# Fitting a helical minibinder to a rubrerythrin domain

How do you grip a protein surface where greasy side chains lie right beside charged ones? Covering hydrocarbon releases water and generally pays, but covering a charge is costly unless it finds a partner. That is the problem posed by our target, a rubrerythrin diiron-binding domain-containing protein.

Here is the target: MDLRKYTLEDLLLAAIKSEIESNEIYTKIAAKVKNGLLKDKLTFLAKEEQKHKEFIQKVYKKKFPKKKPLIPKTTPVPLPPLVIPDEDASLGNLLKNAMQAEQSAYDFYKSLAKQFTKDDKIRHTLSYFADMELQHYKILEIEKESMDRFEEADVYWPMVHAGP

And here is our starting binder: DDDDDDDEEKLALVEEFKQAQKMLLQMIQELAKKARKGDKKAKKQSIQFTKLFFRIERRQIPILFAMFSSSN

Computed backbone of the complex, before any changes:
């Protein structure tokens, strides 16, 4: 993805929008899940996406101190659109959408990092952000694989709790 | 703490946390395989390691913010 033609402001606003959408996906999945253990994992992910949003908002404030970060309904940055799932979406589809959101965030941060050729610290920081999103993808992949094993998923997903 | 050290020391600390997270993720994957075979202890351990994984991630965020802000 070539991000060089977009302003830093547009890129930061796109990052904030992406984190908001990811938080909404995780929150919706967590609300739908009745298994206490899986609900806890999804709640952790939602909290981490909220922290990512807060980080990018702080960066925006530092770079544009006289502006308020208006959350865009659309972005000129060519990110794949993230679909906030319907209330009737299956748990499998919800996890698939969340994995797509994490993949999109990974691809975006990797591409953004490559544009900071003159600032190694910014480039490394954005690469670590991309690595965090990739790790979130892998966490979700583990959970989705467990659910795709339907009979074992009954033990993991609907009946798993914090105790033994 | 070391949060006000130079940026190279901050990057080294974040790298250590990242490596710990990668190790935890491998362990979570192995525990998930055992849990799919019915190992109830592996399910509990997978959750404990997932919580630690995210705790380690949270330690990285303020360090990354400090470096990003100083880099302008």
């Amino acid at each position: 993805m070539d991000l060089r033609k977009y302003t830093l402001e547009d890129l930061l606003l796109a990052a904030i929008k992406s984190e908001i959408e990811s938080n909404e996906i995780y929150t919706k999945i967590a609300a739908k899940v009745k298994n206490g253990l899986l609900k806890d994992k999804l709640t952790f992910l939602a909290k981490e996406e909220q922290k990512h949003k807060e980080f990018i908002q702080k960066v925006y404030k530092k770079k544009f101190p006289k502006k308020k970060p208006l959350i865009p309904k659309t972005t000129p940055v060519p990110l794949p659109p993230l679909v906030i799932p319907d209330e009737d979406a299956s748990l499998g589809n919800l996890l698939k959408n969340a994995m797509q959101a994490e993949q999109s965030a990974y691809d975006f941060y990797k591409s953004l990092a490559k544009q900071f050729t003159k600032d190694d610290k910014i480039r490394h920081t954005l690469s670590y952000f991309a690595d965090m999103e990739l790790q979130h993808y892998k966490i979700l992949e583990i959970e989705k694989e467990s659910m795709d094993r339907f009979e074992e998923a009954d033990v993991y997903w609907p009946m798993v709790h914090a105790g033994p | 703490d070391d949060d006000d050290d130079d940026d190279e020391e901050k990057l080294a600390l974040v790298e250590e946390f990242k490596q710990a997270q990668k190790m935890l993720l491998q362990m979570i994957q192995e525990l998930a395989k055992k849990a799919r075979k019915g190992d109830k202890k592996a399910k509990k351990q997978s959750i404990q390691f997932t919580k630690l994984f995210f705790r380690i991630e949270r330690r990285q965020i303020p360090i990354l913010f400090a470096m990003f802000s100083s880099s302008n």

The binder has 72 residues and lays two helices against a helical face of the target. Every complex we discuss is a model, and every outcome a prediction, with nothing measured. We compare each mutant with the incumbent, the best design up to that point. Edits are always in the binder.

## 1. L64K

Leu64, on the binder's second helix, rests against the target's Thr125, Tyr128 and Phe129. After L64K, predicted binding is sharply reduced, and we keep the starting design. The mutant has no reliable pose, so we cannot read its contacts. Presumably lysine pays heavily for bringing a charge into this largely nonpolar patch.

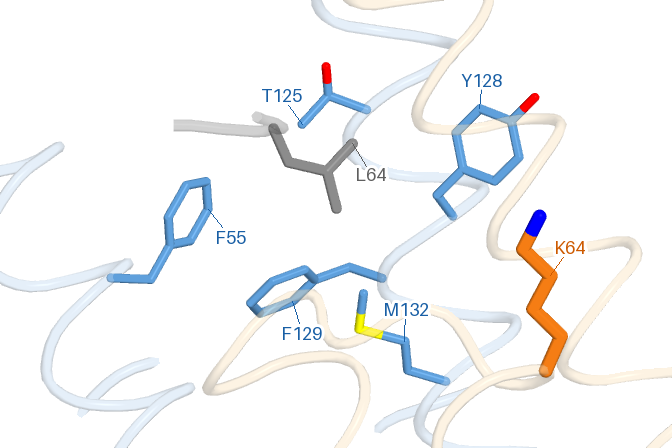
L64K laid onto the starting pose near Thr125, Tyr128 and Phe129, with the old side chain gray, the new one orange and target residues blue. Each close-up shows one of several predicted models, with close polar atoms joined by dashes; the text follows the consensus of the predictions, so the two can differ.

## 2. F54H

Phe54, on the same helix, lies against the target's Phe44, Leu45 and Glu48. With F54H, the binder is expected to underperform the incumbent. Histidine keeps only Phe44, the pose shifts, and the binder's Glu57 loses its hydrogen bond to target His52. A polar ring probably suits these oily neighbors poorly.

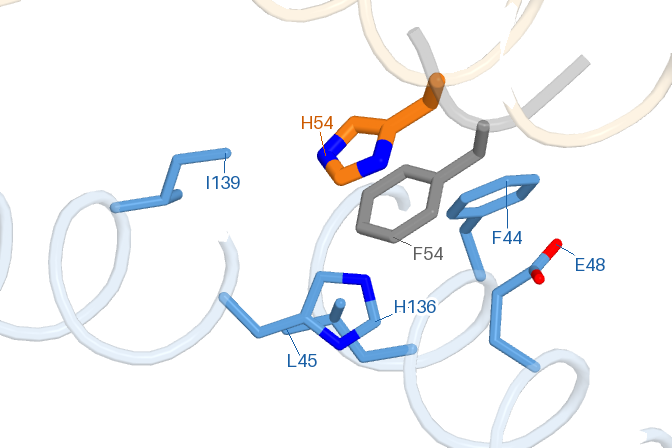
F54H beside the target's Phe44, Leu45 and Glu48.

## 3. F54L

Now leucine replaces that phenylalanine, the partner of target Phe44, Leu45 and Glu48. F54L does not appreciably alter predicted binding, so the incumbent stays. Leucine also keeps only Phe44, which suggests that histidine's trouble is polarity more than lost reach.

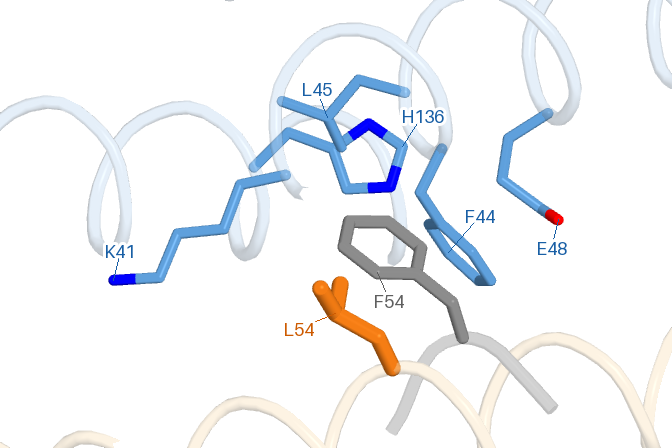
F54L with the target's Phe44, Leu45 and Glu48.

## 4. Q29R

Gln29, on the first helix, leans on the target's Ile142. The computed effect of Q29R is an improvement, and this mutant becomes the incumbent. Arginine retains Ile142 and adds salt bridges to target Glu141 and Glu145. The likely advantage is that its stem covers hydrocarbon while its positive tip reaches the acids.

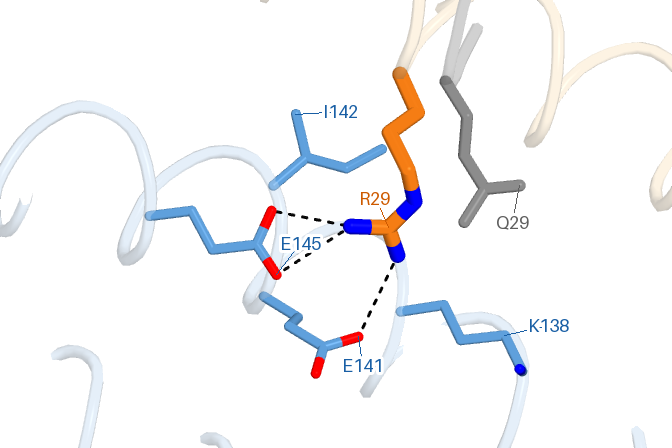
Q29R near the target's Glu141, Ile142 and Glu145.

## 5. T50V

Thr50, on the second helix, touches the target's Lys41. Predicted affinity following T50V turns out essentially unchanged, and threonine stays. Valine has nearly the same shape and makes the same contact, so the hydroxyl seems to matter little.

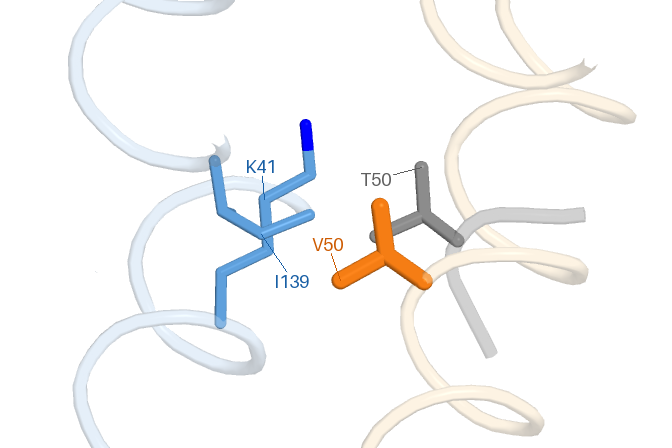
T50V with the target's Lys41 and Ile139.

## 6. K51R and F68L

Both edits fall on the second helix. In the incumbent, Lys51 has no steady partner, while Phe68 meets the target's Val59, Lys62 and Ile122. The modelled hold is neither tighter nor looser, and we keep neither edit. Arg51 only grazes target Asp40 and Phe44. Leu68 contacts Phe55, Val59 and Ile122, apparently supplying comparable nonpolar cover.

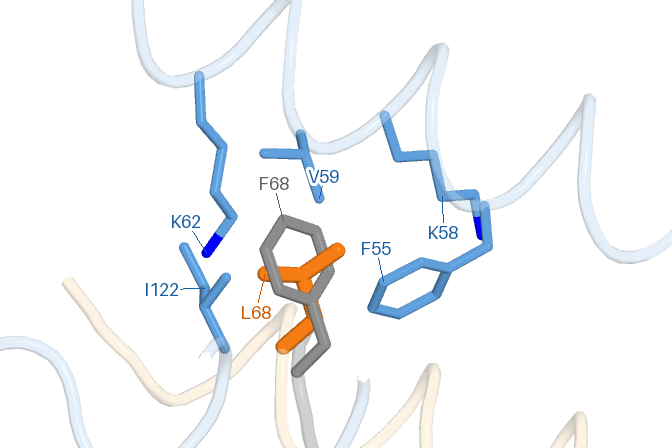
F68L among the target's Phe55, Val59, Lys62 and Ile122.

## 7. I47V and L64I

On the second helix, Ile47 touches the target's Leu37, and Leu64 sits against Thr125, Tyr128 and Phe129. After both edits, predicted binding is reduced, and we discard the pair. The shorter Val47 loses Leu37, and Ile64, branching nearer the backbone, loses Phe129. Either gap could be responsible.

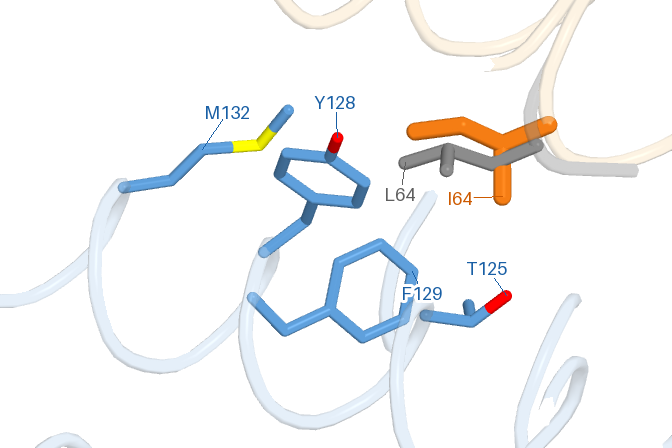
L64I beside the target's Thr125, Tyr128 and Phe129.

## 8. F68L

Here we take F68L alone, replacing the ring that meets target Val59, Lys62 and Ile122. The mutant is predicted to track the incumbent closely and is not adopted. Leucine keeps those partners, adds Phe55 and Lys58, and makes a backbone hydrogen bond with Lys62. More contacts need not mean a better design.

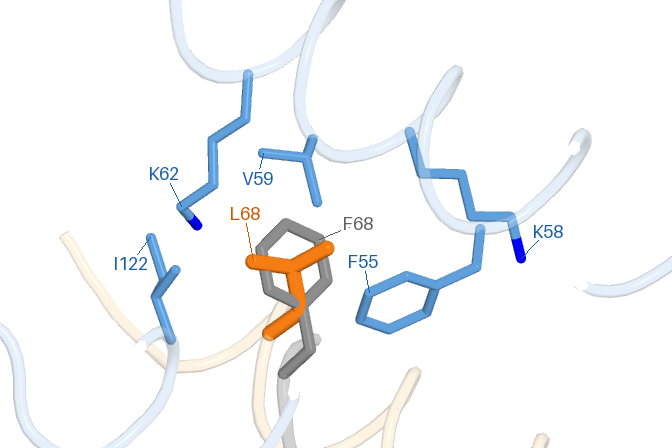
F68L with the target's Phe55, Lys58, Val59, Lys62 and Ile122.

## 9. E15I and L64E

Glu15, on the first helix, hydrogen-bonds to the target's Tyr128, which Leu64 also touches, along with Thr125 and Phe129. Together these edits drastically reduce predicted binding, and both are dropped. No trustworthy pose emerges. A charge at 64 is the natural suspect, given L64K, but isoleucine also cannot make Glu15's hydrogen bond.

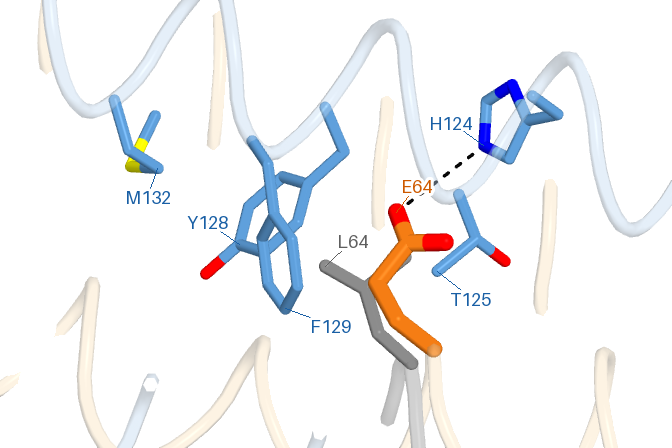
L64E near the target's Thr125, Tyr128 and Phe129.

## 10. K33L and S46E

Neither Lys33, on the first helix, nor Ser46, on the second, steadily touches the target. The computed effect of the pair is an improvement, and we carry both forward.

Leu33 settles against target Arg149, and the binder's Arg36 no longer sits near that like charge. Glu46 touches target Leu37 and forms a salt bridge with Lys41, although it also approaches the acidic Glu143. Both edits extend the interface, so we cannot divide the credit.

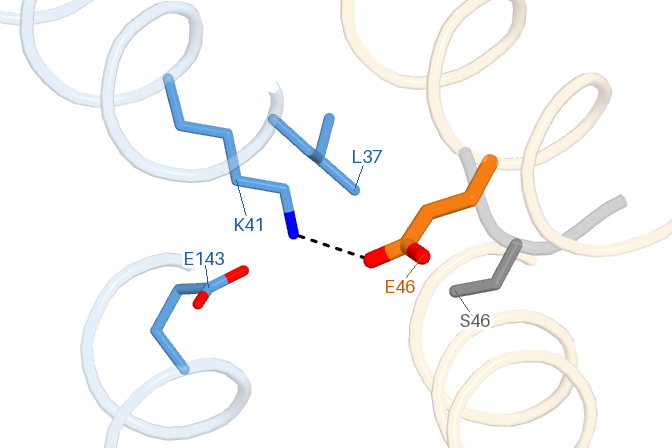
S46E with the target's Leu37, Lys41 and Glu143.

## 11. A32N

Ala32, on the first helix, just brushes the target's Ile142. Predicted affinity following A32N turns out higher, giving us a new incumbent. Asparagine packs against Ile142 and hydrogen-bonds to target Glu143 and Ser146. Its amide probably helps by satisfying polar groups that a methyl cannot.

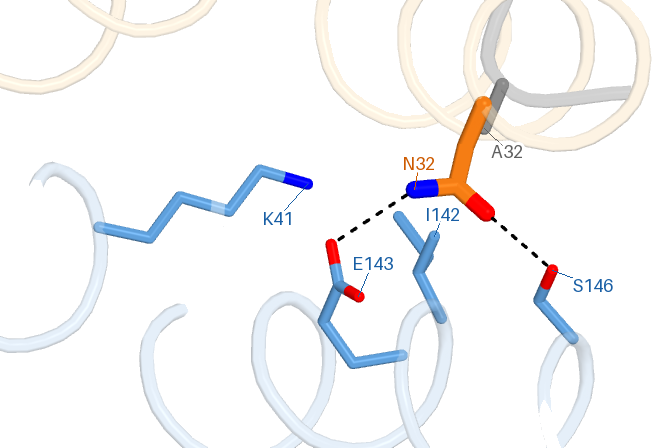
A32N beside the target's Ile142, Glu143 and Ser146.

## 12. E15D and F53M

Glu15 hydrogen-bonds to the target's Tyr128, and Phe53, on the second helix, covers Gln135 and Ile139. With these edits the modelled hold is looser, so the incumbent stands. Asp15 preserves the hydrogen bond, but Met53 loses Gln135, and the binder's Lys18 slips off Tyr128. Losing the broad ring may hurt, though the shorter acid could too.

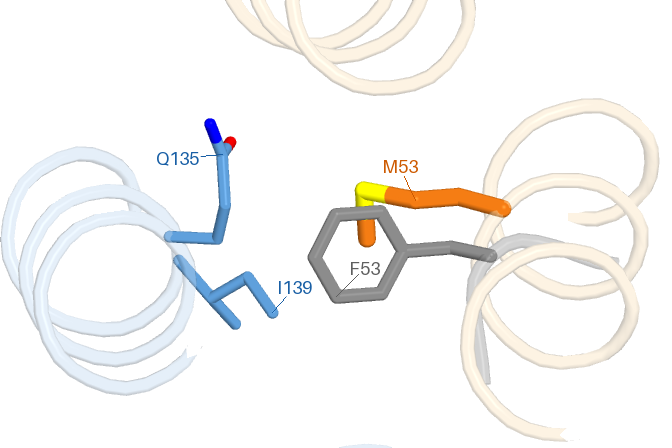
F53M with the target's Gln135 and Ile139.

## 13. F54M

We return to Phe54 and its target neighbors Phe44, Leu45 and Glu48. After F54M, predicted binding is about the same, and phenylalanine stays. Methionine touches Asp40 and Phe44, while the binder's Thr50 and Glu57 pick up packing and Glu46 loses its salt bridge. As with leucine, a nonpolar chain seems sufficient.

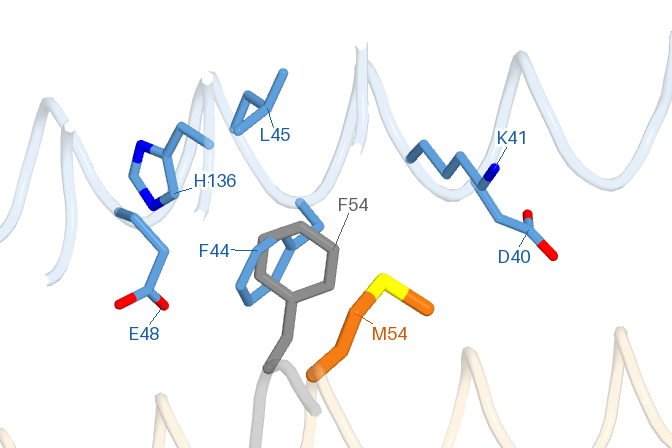
F54M near the target's Asp40, Phe44, Leu45 and Glu48.

## 14. M67Y

Met67, late in the second helix, makes only glancing contact with the target's Lys121 and Thr125. With M67Y, the binder is expected to outbind the incumbent, and we keep the edit. Tyrosine packs against Lys121 and His124 and hydrogen-bonds to His124. A broad ring with a polar tip plausibly suits this partly polar edge.

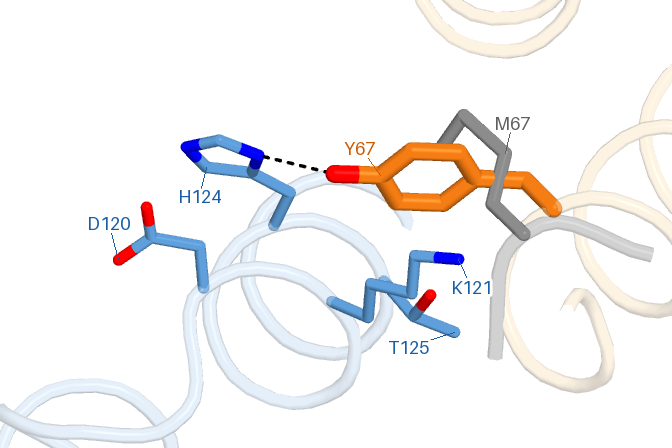
M67Y beside the target's Lys121, His124 and Thr125.

## 15. F68V

Next door, Phe68 still meets the target's Val59, Lys62 and Ile122. F68V leaves predicted binding much as it was, and we pass it over. Valine touches Lys121 and Ile122, giving up Val59 and Lys62. With leucine also tolerated, this position appears undemanding about size.

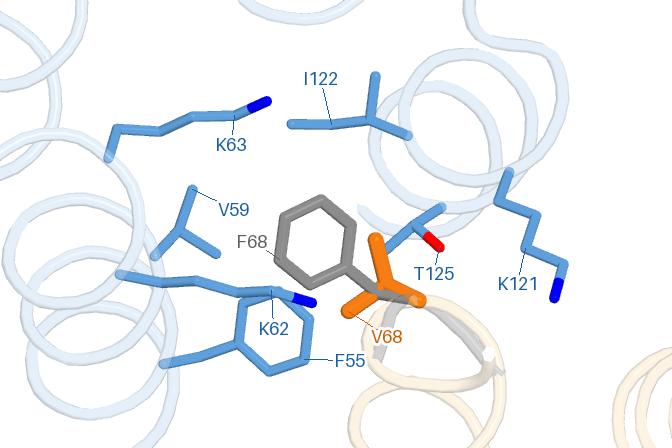
F68V among the target's Val59, Lys62, Lys121 and Ile122.

## 16. F54M

With Tyr67 in place, Phe54 reaches target Ile139 as well as Phe44, Leu45 and Glu48. The computed effect of F54M in this setting is neutral, so the incumbent remains. Methionine again touches Asp40 and Phe44, and the binder's Asn32 and Glu46 each lose a polar link. New packing by its Thr50, Glu57 and Ile61 may compensate.

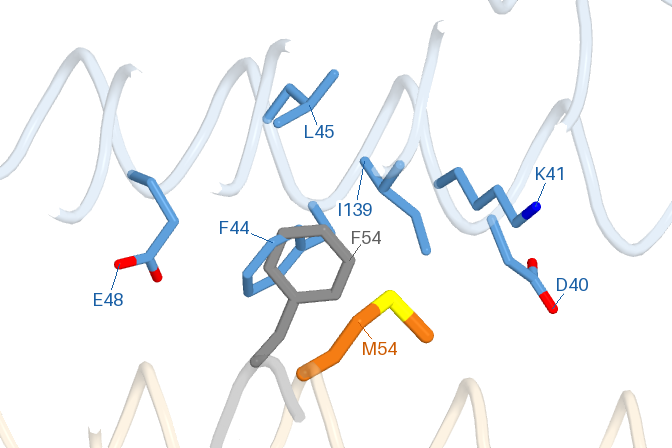
F54M with the target's Asp40, Phe44, Leu45, Glu48 and Ile139.

## 17. E9K

Glu9, early in the first helix, has no lasting contact with the target. Predicted affinity following E9K turns out practically unchanged, and glutamate stays. Lysine finds no partner either, so the reversed charge is probably too remote to matter.

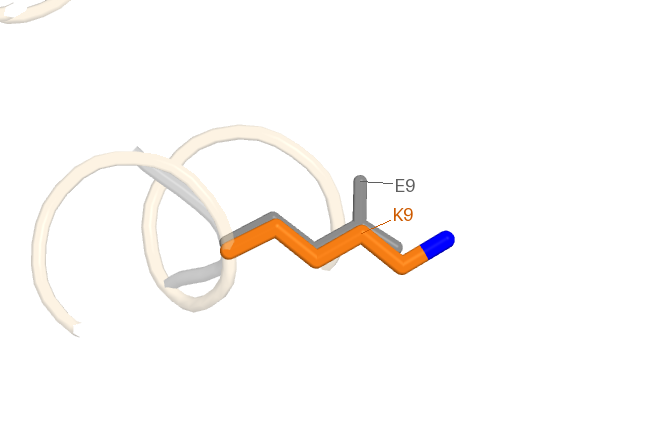
E9K, with no target residue close enough to draw.

## 18. E57Q and L64W

Glu57, on the second helix, hydrogen-bonds to the target's His52 and His136 and lies against Met132 and the like-charged Glu48. Leu64 now touches Phe55, Thr125, Tyr128 and Phe129. The modelled hold with both edits is far looser, and we keep neither.

Gln57 trades the His52 hydrogen bond for one to Glu48. Trp64 loses Phe129 and gains His124, while the binder's Leu11, Val14 and Glu15 lose contacts with His124 or Tyr128. The bulky indole may be displacing the first helix, but we cannot separate its effect from that of E57Q.

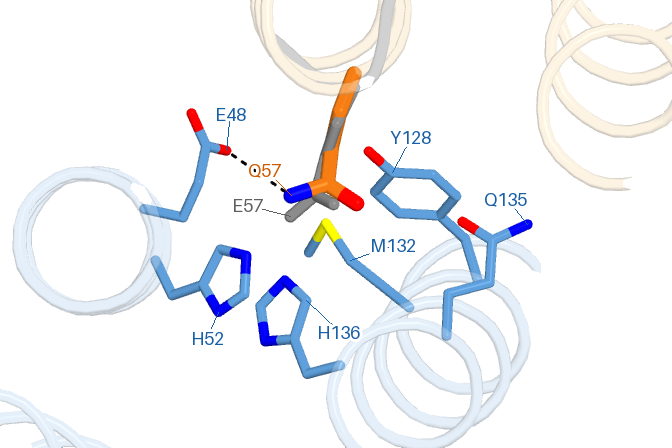
E57Q near the target's Glu48, His52, Met132 and His136.

## 19. L64F

This time only Leu64 changes, within its pocket of target Phe55, Thr125, Tyr128 and Phe129. After L64F, predicted binding is reduced, and leucine stays. Phenylalanine loses Phe55 and Phe129, and the binder's Leu11 comes off His124. Being hydrophobic seems insufficient here without the matching shape.

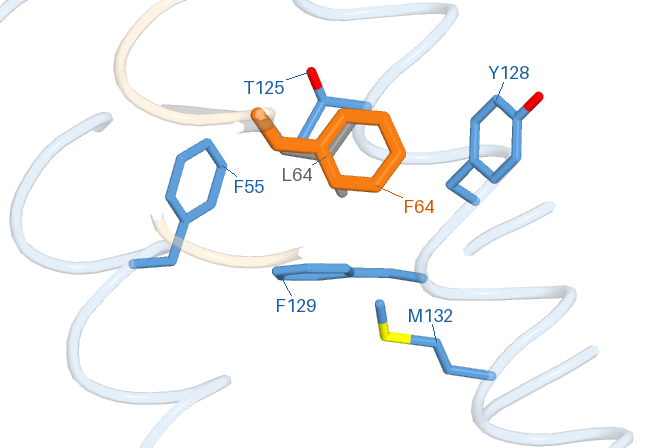
L64F among the target's Phe55, Thr125, Tyr128 and Phe129.

## What this target wants

The best design overall is mutant 14, carrying Q29R, A32N, K33L, S46E and M67Y. It is predicted to bind far better than the start, with a confidently modelled interface.

Its sequence is: DDDDDDDEEKLALVEEFKQAQKMLLQMIRELNLKARKGDKKAKKQEIQFTKLFFRIERRQIPILFAYFSSSN

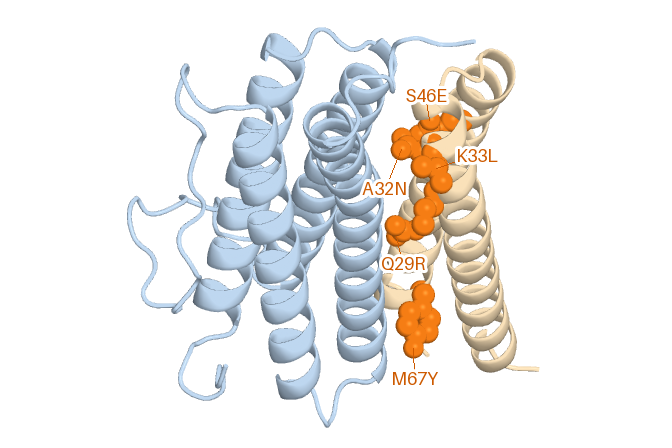
The final complex, with the target pale blue, the binder pale orange and side chains that differ from the start as orange spheres.

The predictions favor a nonpolar core on the binder's second helix, above all leucine at 64 against the target's Phe55, Tyr128 and Phe129. Position 54 accepts phenylalanine, leucine or methionine, and position 68 accepts phenylalanine, leucine or valine. Glu15, Ile47, Phe53 and Glu57 are sensible to retain, although each changes only alongside another edit.

The predicted gains come around that core, from side chains that pack and often make a polar link too. Arg29 pairs with the target's Glu141 and Glu145, Asn32 with Glu143 and Ser146, and Tyr67 with His124. Leu33 and Glu46 are favored as a pair, with the leucine ending up against target Phe150 and the glutamate bridging to Lys41.

The predictions argue against charge or an aromatic ring at 64 and against histidine at 54. They favor preserving the fit of the core and giving each added polar group a partner on the target.